Interviewer: How does a small helical binder grip a surface that mixes acidic and basic side chains with an exposed tryptophan? The target is an isochorismatase/nicotinamidase family protein.

Target sequence: MEFDPDTTAVVVVDMQNGFCHQEGSLYAPASEDAIDPCVELIDRAGEMGASVVYTRDVHTDEQFEDAHYYDEFDRWGEHVLEGTWDAELVAKLKSRDADLIVEKHTYDAFHETQLDGWLTAHGIDDLLICGTLANVCVLHTAGSAGLRDYRPLLVEDAVGYLEEDHREYALEHADWLFGEVMDRESIAFA

Starting binder: MVEYFELDLKHSRNFDEDDFEYYKKNFKTEEEKELMEKLEIVFEEFKDSSNEELVKELLEVLQ

Predicted starting complex, target first:
């Protein structure tokens, strides 16, 4: 499938030390395996003039002190605390220039962020979505994009996951309701 | 920066030139720059070795 680089963004979701490296708070080996595929997409997009967006999930100790029922840390344990190595993007992403870095506090990179405004201002229609976790931040961001009339496309060989059946569900669900699923080999910039 | 460099060395399965270049650009203090001079010599010597050997040799400089 051919994508116009002027209207396409590669969106690299939450490729952070906490998820991608051993001793990270929510380490998934499949998320570490996704680093090189994500880097290949970043480099190819940069060479062809497509936009590159990173997201990073960031939390503080104070964020859930007054919560009524929802506490992210009760669900996952403490993770990606601001100002820690755990919250930093992996060095391979940081060694490259993104056009935008979005800090988010939820599973949805659009929720209360500048992402929608930035994509609209740059005339973006197509989102090539990669990163981690396939069934959490990747899927929720894709769903949010679809509801905003972007075309979200999950890159199936560039997603991280805790379990293979989580990945399979996320890809099937997105392909059914939110857009398309494709491998990196099927992506061409024209 | 040195602390994060050490953590990446210990916890990354594939520390390579991309990782090293990030830290090379971001070591800013005089102490960090002096350390990077030693690290660069080691990196160039061992970059074609196994990742395990490269990481081991870089960690020894940090001791």

Designer: The binder's first helix lies against the target's Trp85, the following loop reaches target Glu32 and Asp33, and the second helix meets the target's stretch from Ala91 to Arg96. All structures here, and all gains, losses and ties, are computed rather than measured. Each trial is compared with the reference, the best design so far.

Interviewer: Does replacing binder Asp18 with Thr weaken or strengthen binding?

Designer: It strengthens predicted binding, and becomes the reference. In the second helix, Asp18's salt bridge to target Arg96 gives way to Thr packing against target Ser95. Other contacts shift too, with binder Asp8 gaining a salt bridge to target Lys94, so the benefit may not be local.

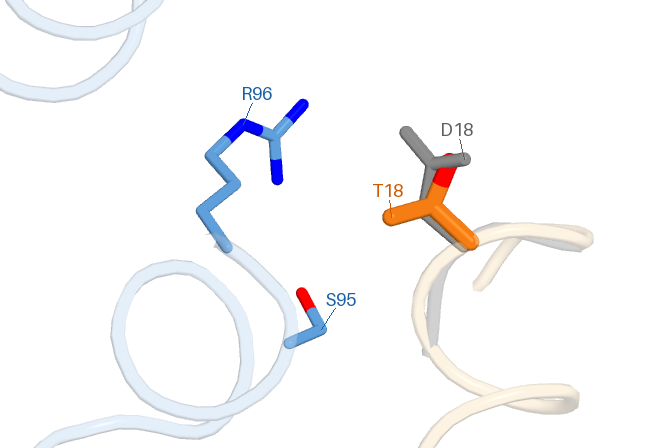
Asp18 to Thr near target Ser95 and Arg96, with the old binder overlaid on the new pose, the old side chain gray, the new orange and target residues blue. Here and below, any dashes link polar atoms that lie close in one sampled model; only those that persist from model to model count as bonds in the text.

Interviewer: Would a variant with Leu7 to Met and Asp19 to Glu outcompete the reference?

Designer: Plausibly it would, by prediction, and both are carried forward. Met7, in the first helix, keeps leucine's contact with target Trp85 and adds Glu23. The longer Glu19, in the second, retains the salt bridge to target Lys92 and gains packing on Ala91, but loses a hydrogen bond to Ser95. Neither replacement can take sole credit.

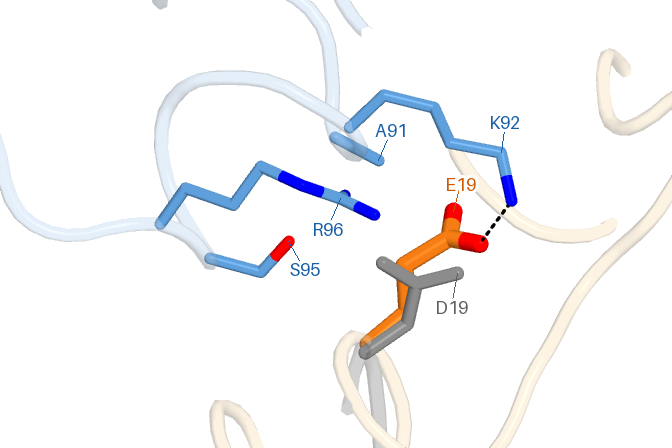
Asp19 to Glu beside target Ala91, Lys92, Ser95 and Arg96.

Interviewer: Is His11 to Tyr harmful or helpful to the complex?

Designer: Harmful, as modelled. Both rings pack against target His21, Glu23 and Trp85 from the first helix. Tyr gains a backbone hydrogen bond to His21 but loses histidine's bond to Glu23, and binder Met7 slips off Glu23 too. The smaller ring probably fits better.

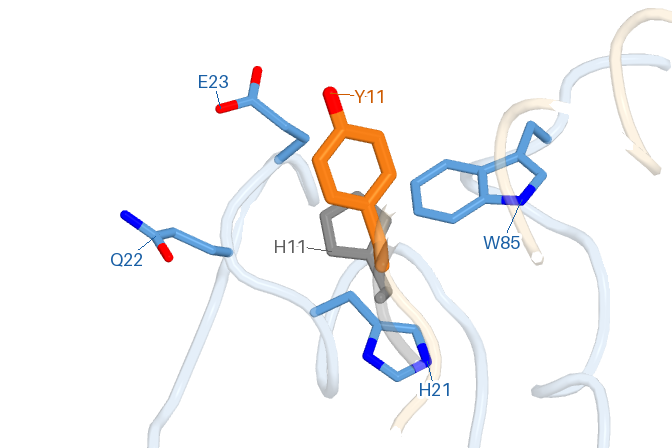
His11 to Tyr among target His21, Glu23 and Trp85.

Interviewer: With Glu19 to Asn, is binding tightened or loosened?

Designer: Greatly loosened, by the look of the prediction, with no reliable placement for the binder. Neutral Asn cannot form the salt bridge to target Lys92. The similarly sized Asp could, which points to charge as the problem.

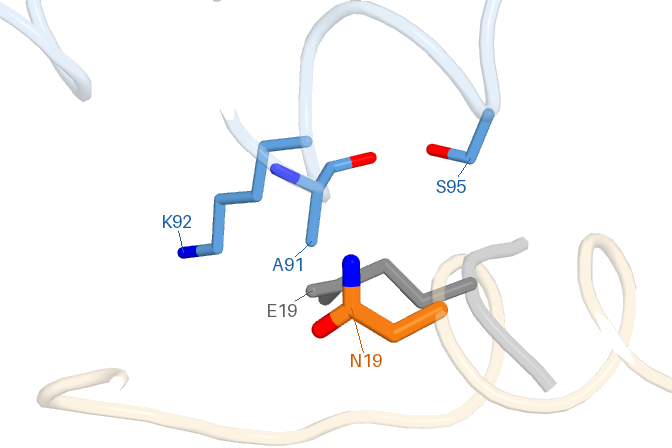
Glu19 to Asn near target Ala91, Lys92 and Ser95.

Interviewer: Does the Tyr4 to Pro variant hold on as well as before?

Designer: No, it is expected to hold less well. Tyr4 packs against target Thr84, Trp85 and Glu88 and hydrogen-bonds to the backbone of Gly83 and Trp85. Pro makes no lasting contact and, lacking a backbone NH, may also disturb the start of the first helix.

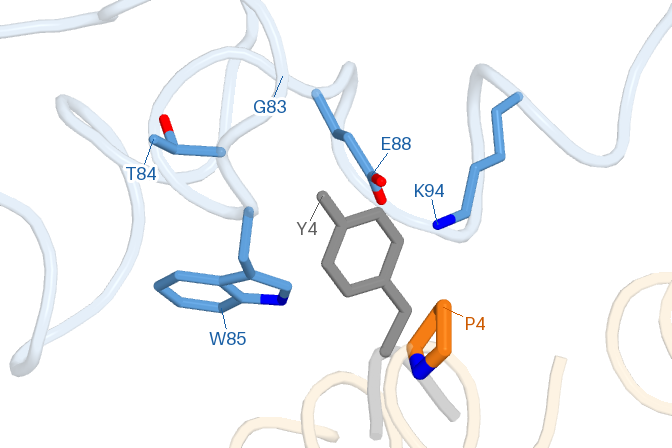
Tyr4 to Pro near target Gly83, Thr84, Trp85 and Glu88.

Interviewer: What's the effect of Tyr22 to Ser?

Designer: Negative, and strongly so in the prediction. Tyr22 rests against target Lys94 and Ser95 from the second helix, and with Ser no convincing complex emerges. A broad ring can cover a lysine's hydrocarbon stem, which serine is probably too small to do.

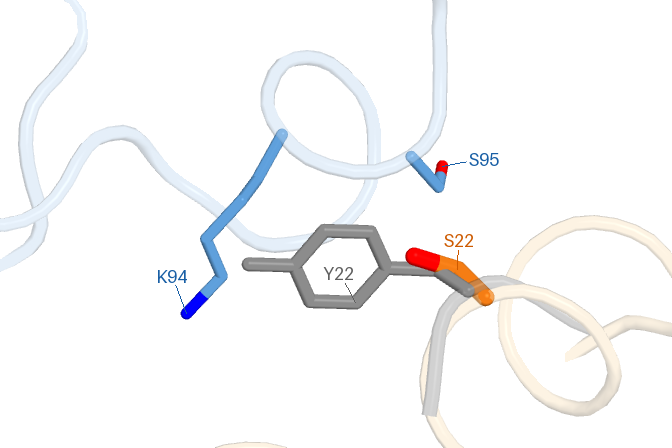
Tyr22 to Ser beside target Lys94 and Ser95.

Interviewer: Does Arg13 to Thr weaken or strengthen binding?

Designer: It weakens computed binding. Arg13 extends from the loop to form salt bridges with target Glu32 and Asp33. Thr has no stable contact, presumably because it lacks both the reach and the positive charge.

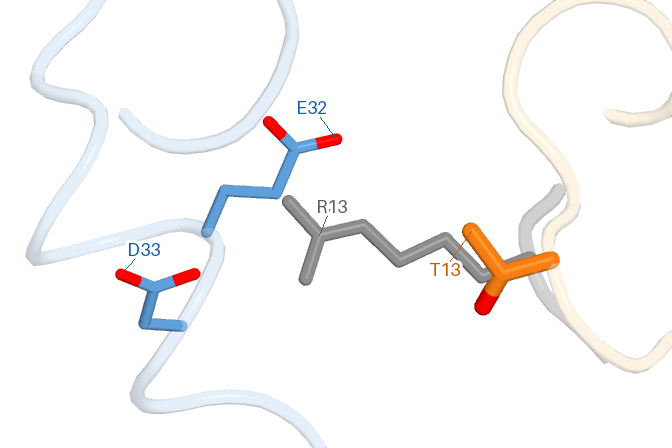
Arg13 to Thr near target Glu32 and Asp33.

Interviewer: Would the Glu19 to Arg variant outcompete the reference?

Designer: No, it is predicted to lose badly, and its position on the target becomes uncertain. A positive side chain replaces the acid that paired with target Lys92, likely turning attraction into repulsion.

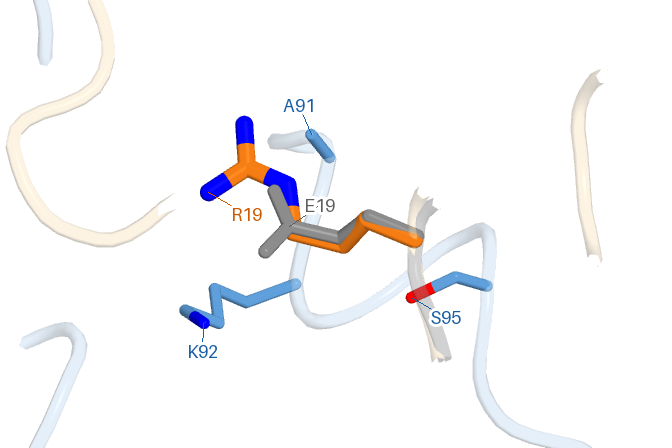
Glu19 to Arg, overlaid on the earlier design's pose, near target Ala91, Lys92 and Ser95.

Interviewer: Is Ser12 to Thr harmful or helpful?

Designer: Very helpful, as computed, and it becomes the reference. Ser12, in the loop, had no consistent contact, whereas Thr packs against target Ala91 and Lys92. Binder Asn14 loses a hydrogen bond to Lys92, but Glu19 gains one to target Ser95 and a salt bridge to Arg96. The extra methyl group seems to fill a gap and may seat the second helix better.

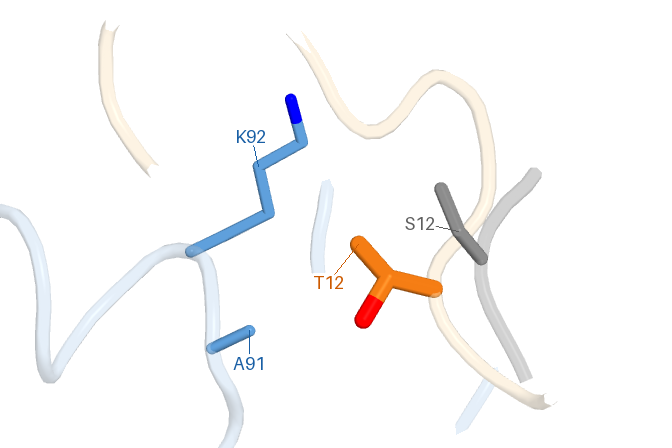
Ser12 to Thr beside target Ala91 and Lys92.

Interviewer: With Tyr4 to Asp and Asp8 to Gly together, is binding tightened or loosened?

Designer: Much loosened in the model, which finds no dependable pose. The first helix gives up Tyr4's ring along with the Asp8 side chain, which hydrogen-bonded to target Trp85, touched Ala91 and paired with Lys94. Gly also tends to destabilize helices, but this trial cannot divide the blame.

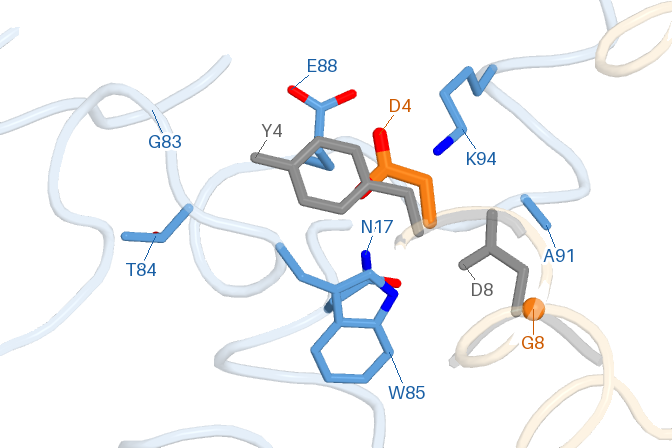
Tyr4 to Asp and Asp8 to Gly, overlaid on the earlier design's pose, around target Trp85, Glu88, Ala91 and Lys94.

Interviewer: With Arg13 to Tyr and Glu19 to Trp, does the binder hold on as well?

Designer: No, its predicted hold is far poorer, with no trustworthy arrangement. Uncharged rings replace both the partner of target Glu32 and Asp33 and the partner of Lys92 and Arg96. Either loss could contribute.

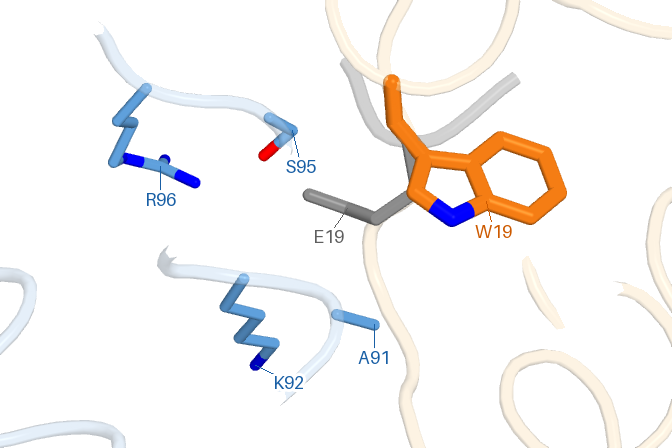
Glu19 to Trp near target Ala91, Lys92, Ser95 and Arg96.

Interviewer: What's the effect of Tyr4 to Asn?

Designer: Neutral, by prediction, so the reference keeps Tyr. Asn still touches target Trp85 but loses Gly83, Thr84 and Glu88. Those contacts seem dispensable, suggesting that proline's cost came from its backbone or from leaving Trp85 altogether.

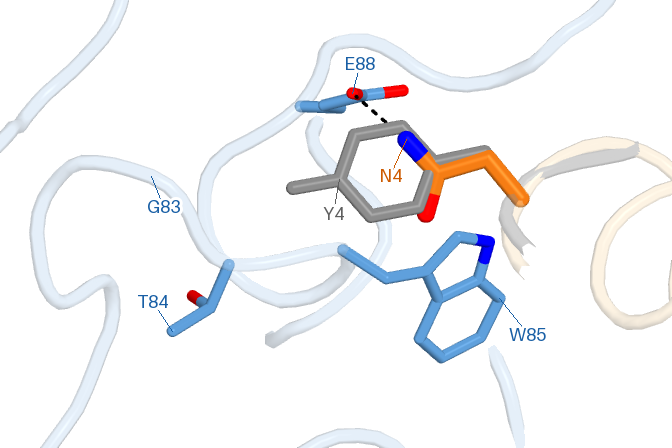
Tyr4 to Asn near target Gly83, Thr84, Trp85 and Glu88.

Interviewer: Does Glu19 to Gln weaken or strengthen binding?

Designer: It weakens predicted binding. Gln preserves the packing on target Ala91 and Lys92 and the hydrogen bond to Ser95, but not the salt bridges to Lys92 and Arg96. Binder Asp16 loses its pairing with Lys92 as well. With the shape nearly unchanged, the missing charge is the likely cause.

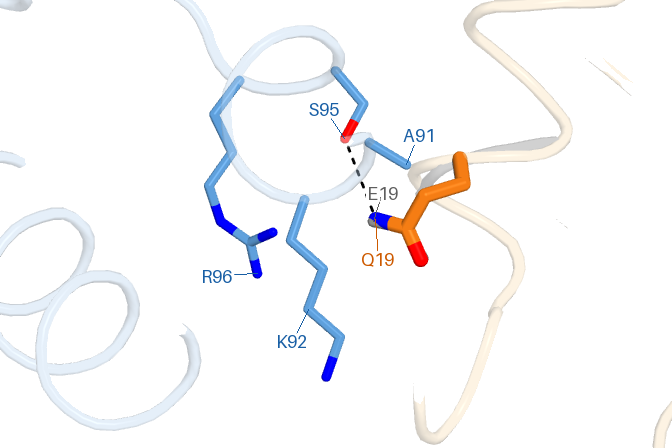
Glu19 to Gln among target Ala91, Lys92, Ser95 and Arg96.

Interviewer: Would the Asp8 to Asn variant outcompete the reference?

Designer: No, it is expected to fall far behind, with no settled binding position. Asn matches Asp in size and can still hydrogen-bond, so losing the salt bridge to target Lys94 is the probable reason.

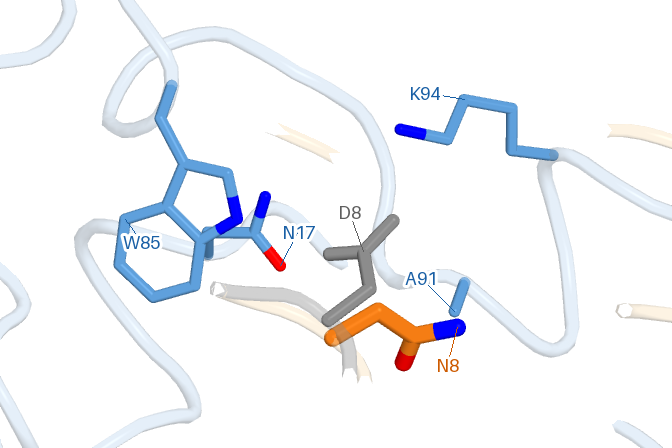
Asp8 to Asn, overlaid on the earlier design's pose, near target Trp85, Ala91 and Lys94.

Interviewer: Is Tyr4 to Arg with Tyr23 to Glu harmful or helpful?

Designer: Very harmful, as modelled. Arg4 keeps the hydrogen bond to target Gly83 and gains a salt bridge to Glu88. In the second helix, Tyr23 hydrogen-bonded to target Lys94, which the new Glu only grazes. Binder Asp8 also ends up near the like-charged target Glu88. Those changes may outweigh the new charge pairs, though neither replacement is isolated.

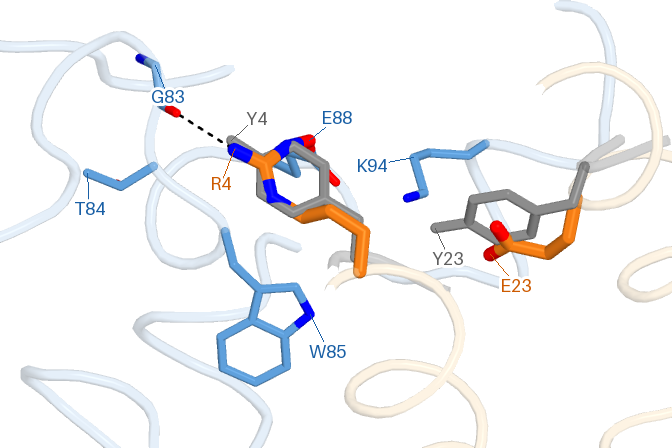
Tyr4 to Arg and Tyr23 to Glu around target Gly83, Trp85, Glu88 and Lys94.

Interviewer: With Glu19 to Trp alone, is binding tightened or loosened?

Designer: Sharply loosened, the prediction suggests, and no credible pose remains. The bulky ring cannot form salt bridges with target Lys92 and Arg96 and may crowd them. This replacement is damaging even with binder Arg13 intact.

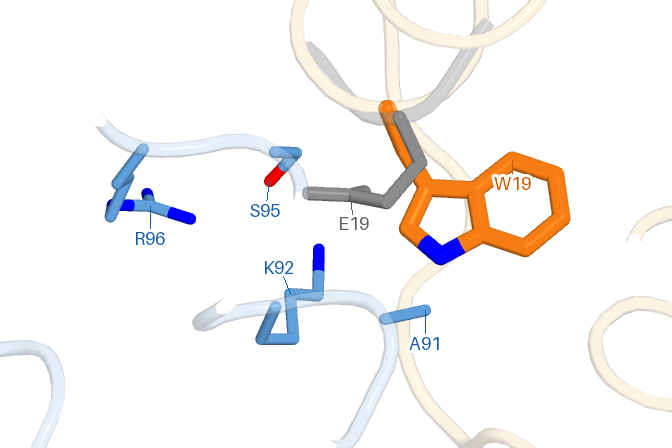
Glu19 to Trp, overlaid on the earlier design's pose, near target Lys92, Ser95 and Arg96.

Interviewer: Does the Glu19 to Lys variant hold on as well as before?

Designer: No, its computed hold is much weaker, and its placement is unresolved. Like Arg, Lys would bring a positive charge to where target Lys92 and Arg96 probably repel it.

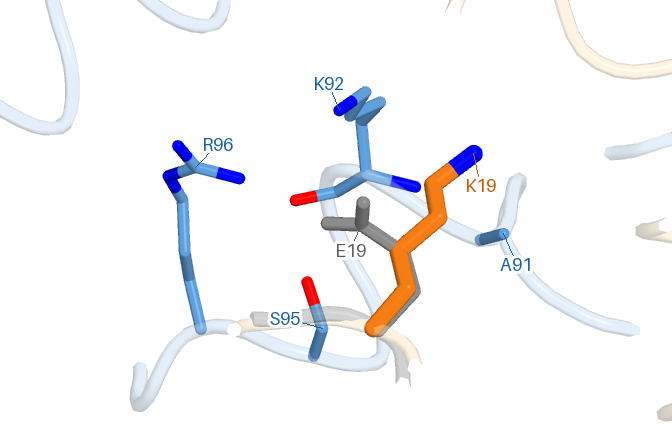
Glu19 to Lys, overlaid on the earlier design's pose, near target Lys92, Ser95 and Arg96.

Interviewer: And the effect of Asp8 to Met?

Designer: Negative, by a wide predicted margin, with no well-defined complex. Met offers hydrophobic surface, but apparently that cannot replace the carboxylate's bonds to target Trp85 and Lys94.

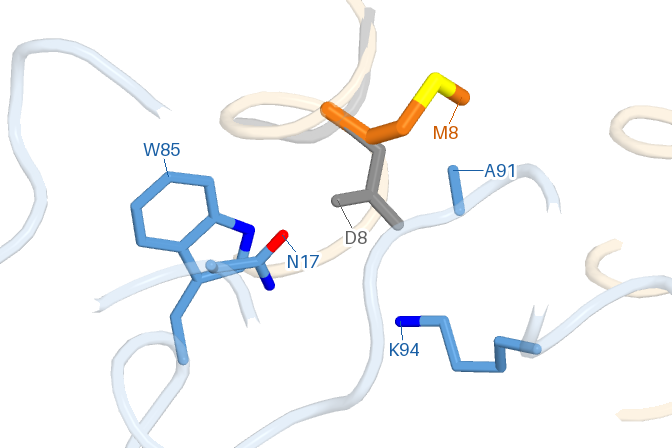
Asp8 to Met, overlaid on the earlier design's pose, near target Trp85, Ala91 and Lys94.

Interviewer: Which design comes out best?

Designer: The one carrying Leu7 to Met, Ser12 to Thr, Asp18 to Thr and Asp19 to Glu. It is predicted to bind far better than the start, with a confidently modelled interface.

Final binder: MVEYFEMDLKHTRNFDETEFEYYKKNFKTEEEKELMEKLEIVFEEFKDSSNEELVKELLEVLQ

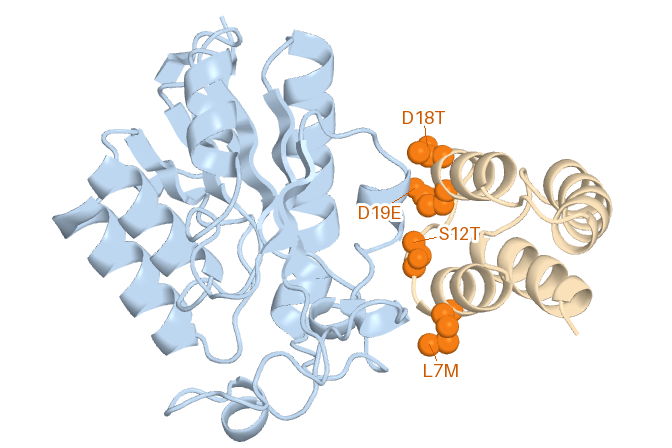
The whole final complex, with the target pale blue, the binder pale orange and side chains that differ from the start as orange spheres.

Interviewer: So what does this target want from a binder?

Designer: The predictions favor acids facing its basic stretch: binder Asp8 against target Lys94, and Glu19 against Lys92 and Arg96. They also favor binder Arg13 for the acidic Glu32 and Asp33. Packing comes from binder Thr12 on target Ala91 and Lys92, Tyr22 on Lys94 and Ser95, Thr18 on Ser95, and Met7 and His11 around Glu23 and Trp85, though Met7 is never assessed alone. Binder position 4 accepts Tyr or Asn.

The predictions argue against Pro at position 4, Tyr at 11, Thr at 13 and Ser at 22. Most consistently, they disfavor removing the negative charge at 8 or 19, even for an amide of the same shape.